Designing a nanobody against a GIY-YIG nuclease family protein

A surface built from strands and helices poses a mixed chemical problem. Its nonpolar patches favor close cover, while its charged side chains and exposed backbone groups need new partners if a binder displaces their water. The target here was such a surface, on a GIY-YIG nuclease family protein from Idiomarina sp. 29L, and the binder was a nanobody. All structures and binding effects described here came from calculation, with no experimental measurement.

Target sequence, possibly a single domain of the protein: MSWFVYILKCSDNTYYTGVTKDLKRRVEEHNGDDKKAAKYTKSRRPVCLFWSEPHESRSSACQREAAIKRMRRTEKVELASGV

Starting nanobody: QVQLVESGGGLVQAGGSLRLSCAASGSSLSFYSFGWYRQAPGKQRDFLAVIASQGVTDYADSVKGRFTISRDNAKNTAYLQMNSLKVEDTAVYYCAAKRLGTRAPSYWGQGTQVTVSS

The predicted pose of the binder on its target:
């Protein structure tokens, strides 16, 4: 079972980065589950999947997540567009 | 191997509209994001717009509200609708495609010239 690092685009046009084993479930939780959603995304619904990357391990996904969280907005956008 | 060919560029008067196309061949692009970029002479290439494989878009501030990116996966084609064109939009326009969720190199088209006259 793969891990995923992912980026959501929020309704205020900001980005949220996370890790999960199930992209569809996690996006649904962010949009509809007040207890399981992150505070950041709950206040910025709806959120949409913008980018994802599969990883073989949780450790690899978490390292990538941390690196992406340090990126500027333009770097995150270009990650998805392929610059 | 993916090859991208831009079309739809040309000469247009300020205030006018153009629609650029980016036709892909060699592979289905349903797993790819598309981006549009432009480069004016003597300047660095500027990001304009991206559409993710799931259809989510983003834009550079300079074109937000005037340009719209879209895609038609059945035709393996991405589009850039450009409205309210300004002389400052004069450039060579490039499309790029990147497979979602990888670090693989992007594919680029050859570019199409857009010239906006006053």
């Amino acid at each position: 079972m793969s891990w995923f690092v992912y980026i959501l685009k929020c309704s205020d046009n900001t980005y949220y980065t996370g890790v999960t084993k199930d992209l569809k479930r996690r996006v649904e939780e962010h949009n509809g589950d007040d207890k399981k959603a992150a505070k950041y995304t709950k206040s910025r619904r709806p959120v949409c999947l913008f980018w994802s990357e599969p990883h073989e391990s949780r450790s690899s996904a978490c390292q990538r997540e941390a690196a992406i969280k340090r990126m500027r907005r333009t770097e995150k956008v270009e990650l998805a567009s392929g610059v | 191997q993916v090859q991208l060919v831009e079309s739809g560029g040309g000469l247009v008067q300020a205030g006018g509209s153009l629609r650029l196309s980016c036709a892909a061949s060699g592979s289905s692009l349903s797993f790819y994001s598309f981006g549009w970029y432009r480069q004016a002479p003597g300047k660095q290439r500027d990001f304009l717009a991206v559409i993710a494989s799931q259809g989510v878009t983003d834009y550079a501030d300079s074109v937000k509200g005037r340009f719209t990116i879209s895609r038609d996966n059945a035709k393996n084609t991405a589009y850039l609708q450009m409205n309210s064109l300004k002389v400052e939009d004069t450039a060579v326009y490039y499309c790029a495609a990147k497979r979602l969720g990888t670090r693989a190199p992007s594919y680029w088209g050859q570019g199409t010239q857009v010239t906006v006259s006053s």

Residues are numbered sequentially along each chain, not by an antibody scheme, and CDR1, CDR2 and CDR3 are the nanobody's variable loops. Every swap was in the nanobody, and each trial was made from, and compared with, the best design so far. At first this was the starting sequence, which could not be placed reliably on the target.

Trial 1. With arginine in place of Gly35 in CDR1 and serine in place of Thr57 in CDR2, predicted binding was reduced. The first swap added a long, positive side chain and the second removed a methyl group. Neither design had a dependable pose, so no contact could explain the difference.

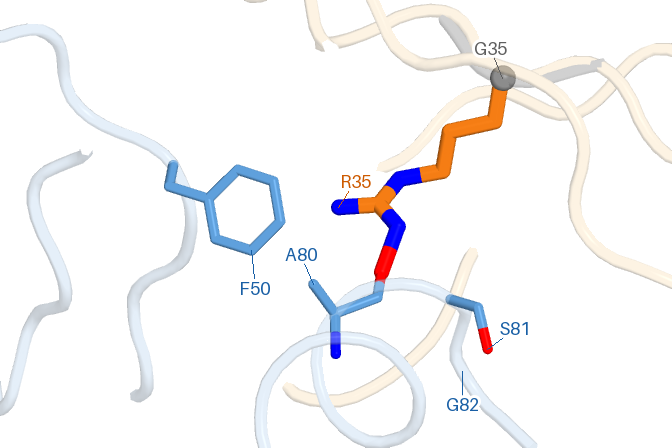
Arginine at 35 near target Phe50, Ala80, Ser81 and Gly82, with the old binder laid onto the new pose; close-ups show old side chains in gray, new ones in orange and target residues in blue. Here and below, any dashes link polar atoms that lie close in one sampled model; the discussion ignores those that don't recur across predictions.

Trial 2. Glutamate in place of Ser33 in CDR1, together with tyrosine in place of Gly101 in CDR3, made the modelled interaction weaker. Adding a negative charge and an aromatic ring left the binder's position uncertain, and the cause of the decline unknown.

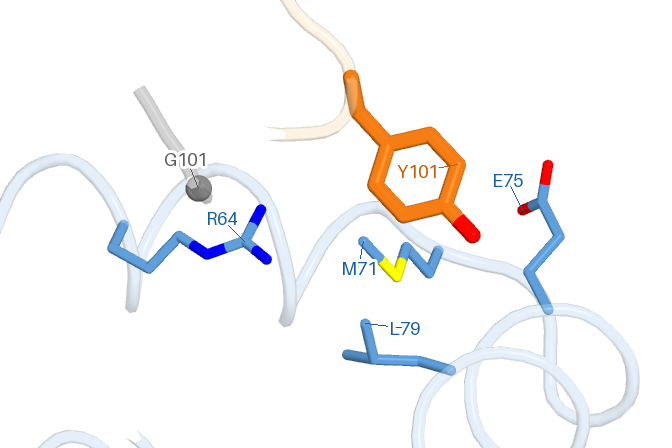
Tyrosine at 101 near target Arg64, Met71, Glu75 and Leu79, with the old binder laid onto the new pose.

Trial 3. Aspartate went in place of Gly35 and glycine in place of Ala52 in CDR2, and predicted binding was reduced. Again there was no trustworthy pose to interpret, and the starting sequence remained the best design so far.

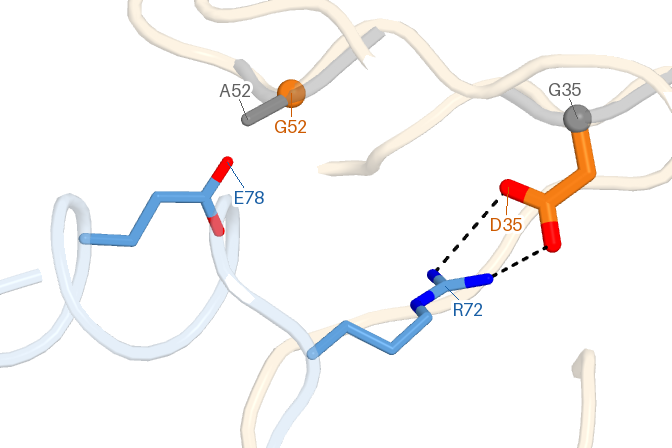
Aspartate at 35 and glycine at 52 with target Arg72 and Glu78, the old binder laid onto the new pose.

Trial 4. With threonine in place of Ala52 and glycine in place of Ser106 in CDR3, the modelled interaction became much stronger. A well-defined pose emerged, in which Thr52 rested against target Phe50 and Gly106 grazed target Val83. Threonine's branched side chain may have offered the ring more surface, while glycine may have let CDR3 bend more favorably. Their contributions could not be separated, and both were carried forward.

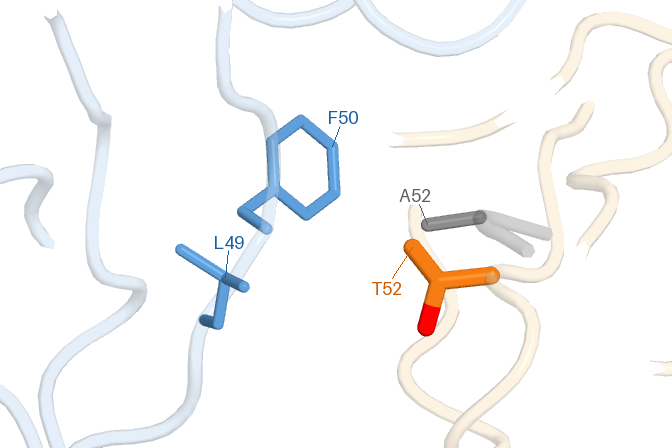
Threonine in place of Ala52, beside target Leu49 and Phe50.

Trial 5. Phenylalanine in place of Leu100 in CDR3 improved predicted binding. Leucine had only brushed target Phe50, Trp51 and Ser52, whereas phenylalanine settled against target Leu49, Phe50 and Trp51. A broad ring probably covered this hydrophobic stretch of strand more fully. The gain came despite the loss of binder Ser33's hydrogen bond to the target Ala80 backbone, and of packing by binder Tyr37 on target Ser81 and binder Val56 on target Cys48. Phe100 was kept.

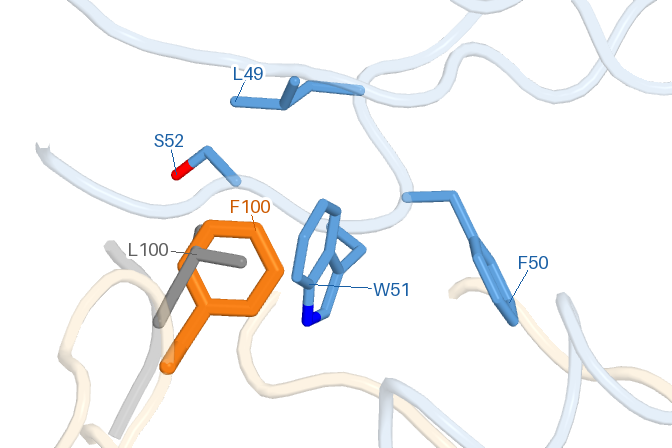
Phenylalanine in place of Leu100, with target Leu49, Phe50, Trp51 and Ser52.

Trial 6. Glutamate in place of Thr102 and leucine in place of Arg103, both in CDR3, greatly reduced predicted binding. Arginine had lain against target Glu53 and formed hydrogen bonds to target His55 and the backbone of target Pro54. Leucine preserved the packing but, with no polar tip, neither bond, a likely source of the loss. Position 102 remained peripheral, skimming target Ser52 but no longer Pro54.

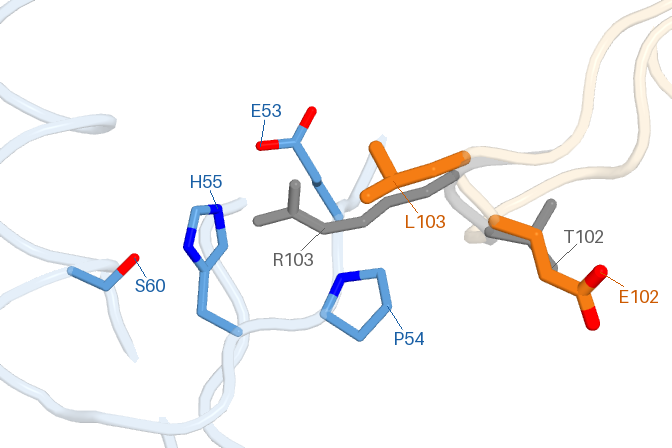
Leucine at 103 and glutamate at 102, with target Glu53, Pro54, His55 and Ser60.

Trial 7. The modelled interaction got weaker with valine in place of Ser33 and methionine in place of Arg103. Valine made only glancing contact with target Ala80 and Ser81. Methionine lay along target Glu53 without arginine's hydrogen bonds, suggesting that a long side chain alone was insufficient. Some packing shifted elsewhere, and binder Lys98 lost its hydrogen bond to the backbone of target Leu79.

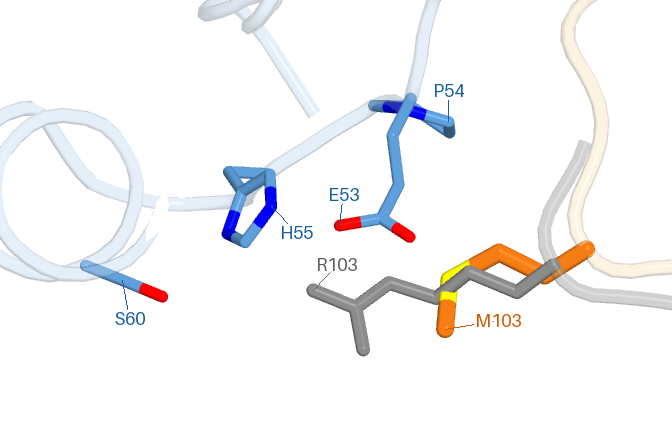
Methionine in place of Arg103, near target Glu53, Pro54, His55 and Ser60.

Trial 8. Tryptophan in place of Lys98 in CDR3, paired with leucine in place of Arg103, left the modelled interaction far weaker. The binder could no longer be placed with confidence. Two positive, flexible side chains that had bonded to the target's backbone were gone at once, which may have left CDR3 poorly anchored.

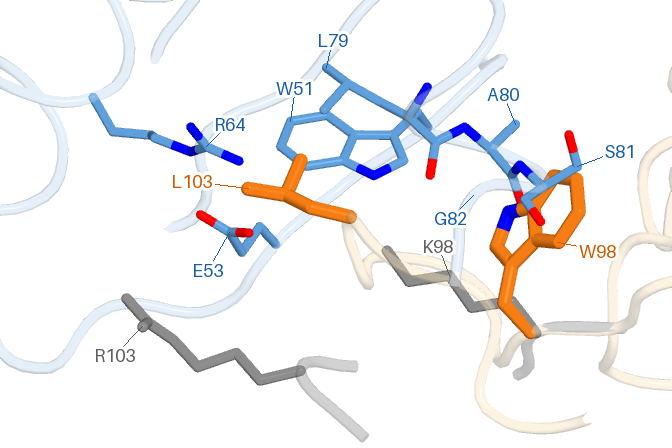
Tryptophan at 98 and leucine at 103, laid onto the earlier pose, with target residues including Trp51, Glu53 and Leu79.

Trial 9. With isoleucine in place of Lys98 and valine in place of Thr102, predicted binding was reduced. Isoleucine gave up the hydrogen bond to target Leu79 and leaned on target Ser81 and Gly82, while valine, like threonine, scarcely reached target Ser52 and Pro54. Binder Tyr37 gained packing on target Ser81 and Val83, but the added contact apparently could not replace lysine's amino group.

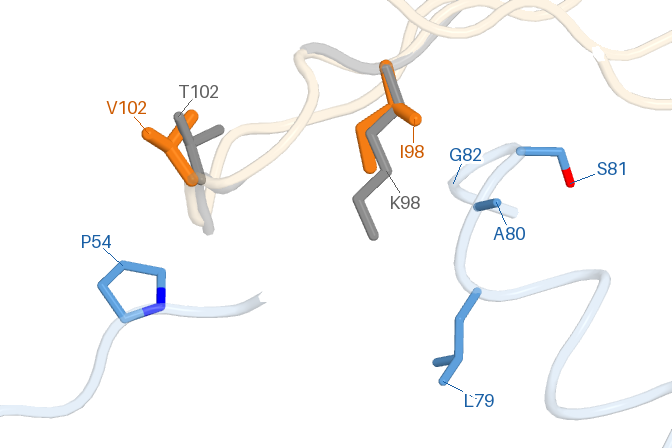
Isoleucine at 98 and valine at 102, with target Pro54, Leu79, Ala80, Ser81 and Gly82.

Trial 10. Histidine in place of both Lys98 and Gly101 sharply reduced predicted binding. His98 behaved much like isoleucine, contacting target Ser81 and Gly82 without bonding to Leu79, and binder Tyr37 gained the same packing. His101 formed a hydrogen bond to target Ser52, which glycine had only grazed. The contacts did not explain the size of the drop, though losing glycine may have strained the loop.

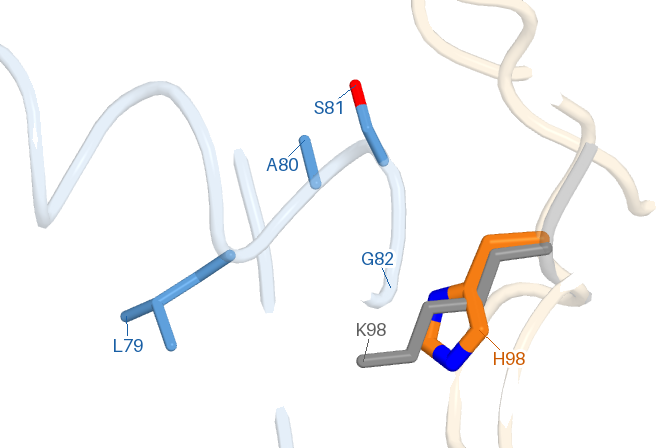
Histidine in place of Lys98, near target Leu79, Ala80, Ser81 and Gly82.

Trial 11. Leucine in place of Thr52 and isoleucine in place of Phe100 weakened the modelled interaction. Leucine still met target Phe50, but Ile100 lay against target Trp51 and Ala80, leaving Leu49 and Phe50. Binder Ser33 and Gln54 gained hydrogen bonds to the target's backbone, while binder Val56 and Arg103 lost packing. The result was consistent with a preference for a ring at 100, though the swap at 52 may have contributed.

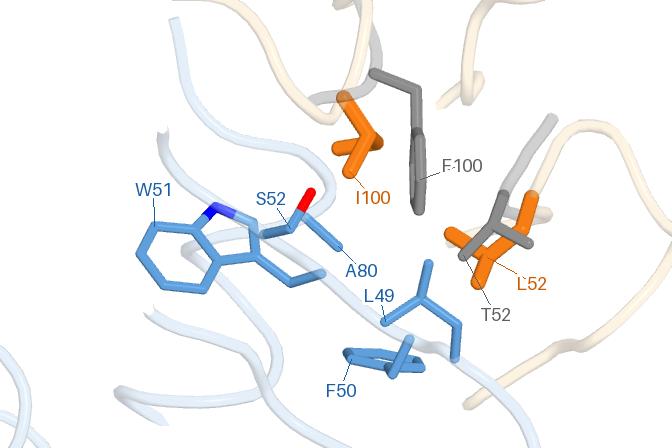
Isoleucine at 100 and leucine at 52, with target Leu49, Phe50, Trp51, Ser52 and Ala80.

Trial 12. Predicted binding was heavily reduced by leucine in place of Asp58 in CDR2 and serine in place of Arg103, and no reliable pose remained. Aspartate had formed a salt bridge with target Arg73 and a hydrogen bond to target Tyr15, while resting on target Val77. Leucine could supply neither polar interaction, and serine was probably too short to reach arginine's partners.

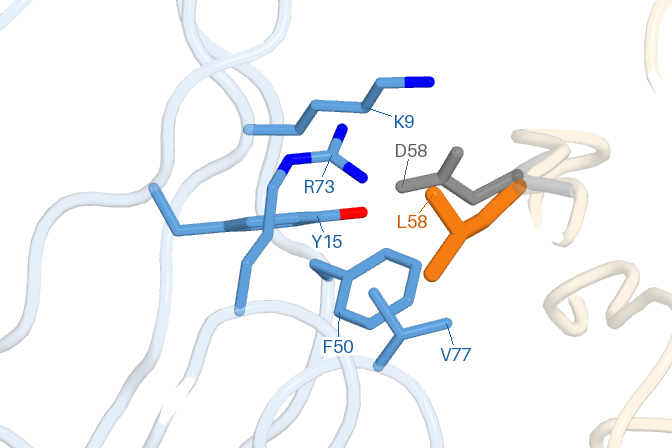
Leucine at 58, laid onto the earlier pose, with target Lys9, Tyr15, Phe50, Arg73 and Val77.

Trial 13. Isoleucine in place of Val56 in CDR2 left predicted binding essentially unchanged. It retained valine's packing on target Lys9 and Phe50 and also reached target Cys48. There seemed to be room for the extra carbon but little reward for it, so valine stayed.

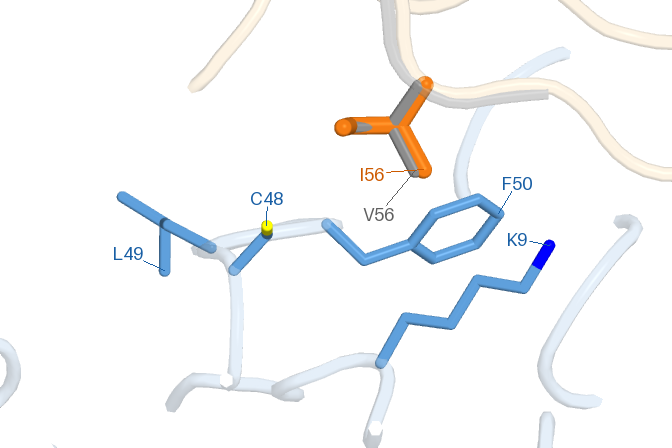
Isoleucine in place of Val56, with target Lys9, Cys48, Leu49 and Phe50.

Trial 14. With aspartate in place of Ser28 and methionine in place of Phe34, both in CDR1, the modelled interaction got stronger. Position 28 had no lasting target contact before or after, and position 34 remained at the very edge of target Ser81. Binder Lys98 gained packing on that serine, while binder Val50 lost it on target Ala80. These small shifts offered no clear explanation, and the effect may have been indirect, through loop shape. Both swaps joined the best design so far.

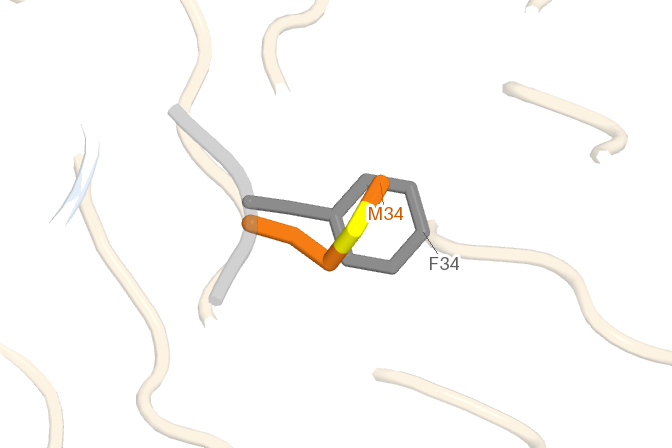
Methionine in place of Phe34, with no target residue close enough to be drawn.

Trial 15. Phenylalanine in place of Gly101 and isoleucine in place of Gly106 made the modelled interaction much weaker. The glycines had made only slight contact, with target Ser52 and Pro54 and with Val83 respectively, yet the pose became uncertain without them. Glycine permits backbone angles that other residues resist, so one or both may have served to shape CDR3.

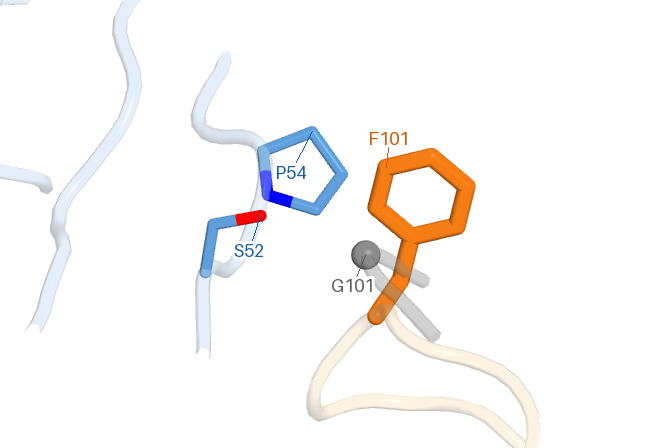
Phenylalanine at 101, laid onto the earlier pose, near target Ser52 and Pro54.

Trial 16. Alanine in place of Ser33 and tyrosine in place of Arg103 greatly reduced predicted binding and left no dependable pose. Serine had only skimmed target Ala80, making arginine the more obvious loss. Tyrosine can donate a hydrogen bond, but its rigid, neutral ring probably could not reproduce arginine's contacts with target Pro54 and His55.

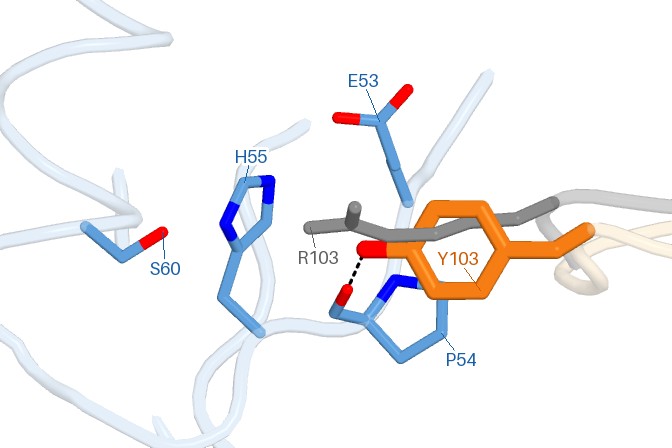
Tyrosine in place of Arg103, with target Glu53, Pro54, His55 and Ser60.

Trial 17. With tyrosine in place of Asp58 and asparagine in place of Gly106, the modelled interaction was far weaker. The binder again lacked a settled position. Tyrosine removed the negative charge that had paired with target Arg73 and added considerable bulk, while asparagine may have restricted CDR3. Either could have been responsible.

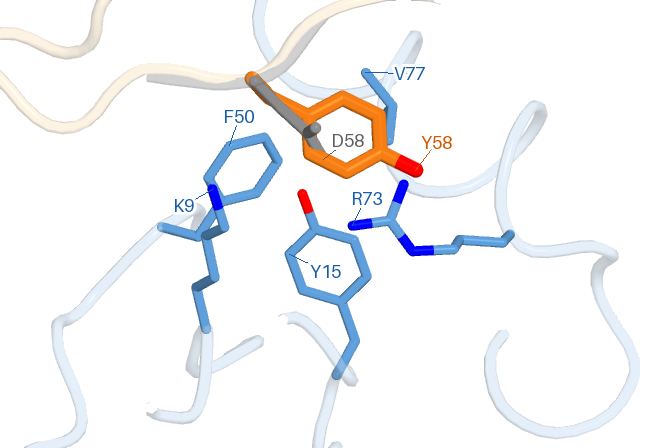
Tyrosine at 58, laid onto the earlier pose, with target Lys9, Tyr15, Phe50, Arg73 and Val77.

Trial 18. Arginine in place of Asp58, with alanine in place of Gly101, reduced predicted binding severely. The pose could no longer be trusted. In the earlier arrangement, arginine would have brought a positive charge toward target Arg73, turning attraction into repulsion. Even alanine's small methyl group may have added a cost at 101.

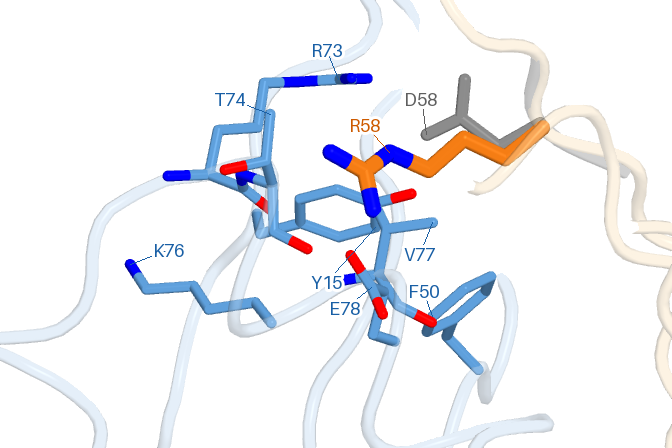
Arginine at 58, laid onto the earlier pose, with target residues including Tyr15, Arg73, Val77 and Glu78.

Trial 19. The modelled interaction got much weaker with isoleucine in place of Ser33 and leucine in place of Val56. Isoleucine made firmer contact with target Ala80. Valine had by now been touching target Lys9, Cys48 and Phe50, and leucine kept only the last two. Despite some new packing elsewhere, binder Lys98 lost its hydrogen bond to target Leu79, and binder Lys64 came close to the similarly charged target Arg73. The larger side chains may have nudged the interface out of alignment.

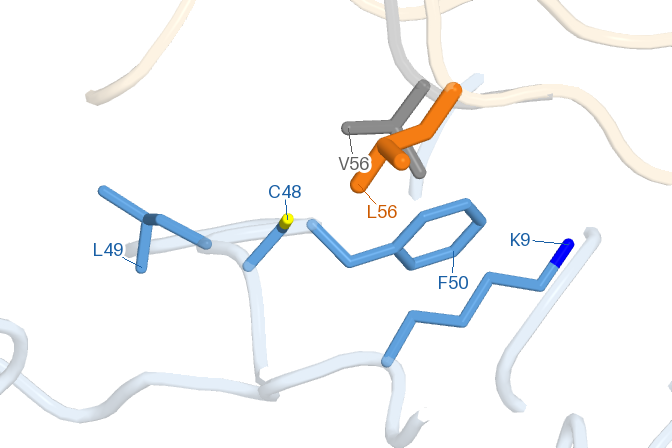
Leucine in place of Val56, with target Lys9, Cys48, Leu49 and Phe50.

The best design overall came from trial 14. It carried Asp28, Met34, Thr52, Phe100 and Gly106, had a confidently modelled interface, and showed greatly improved predicted binding over the start.

Final nanobody: QVQLVESGGGLVQAGGSLRLSCAASGSDLSFYSMGWYRQAPGKQRDFLAVITSQGVTDYADSVKGRFTISRDNAKNTAYLQMNSLKVEDTAVYYCAAKRFGTRAPGYWGQGTQVTVSS

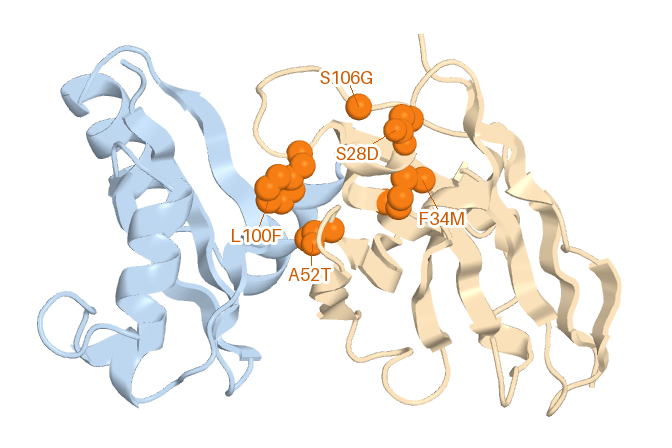
The final complex, with the target in pale blue, the binder in pale orange and side chains that differ from the start as orange spheres.

For this target, the predictions favored hydrophobic cover around target Phe50. Binder Phe100, the only improvement isolated by a single swap, spanned target Leu49, Phe50 and Trp51. Binder Val50, Thr52 and Val56 also met that central ring, and position 56 accepted either valine or isoleucine. The nanobody's framework extended the interface, with Phe47 against target Val77 and Glu78, Trp108 against target Val83, and Tyr37 hydrogen-bonded to target Ser81.

Around this patch, the predictions favored specific polar partners: aspartate at 58 for target Arg73 and Tyr15, lysine at 98 for the target Leu79 backbone, and arginine at 103 for target His55 and the Pro54 backbone. The backbone of binder Thr57 added a hydrogen bond to target Lys9. Every replacement at 58, 98 or 103 accompanied weaker predicted binding, although always alongside a second swap. With the same caution, the predictions favored retaining Ser33 and the glycines at 101 and 106. They argued against bringing positive charge toward target Arg73, crowding the CDR3 loop, or trading a well-placed hydrogen bond for extra nonpolar contact.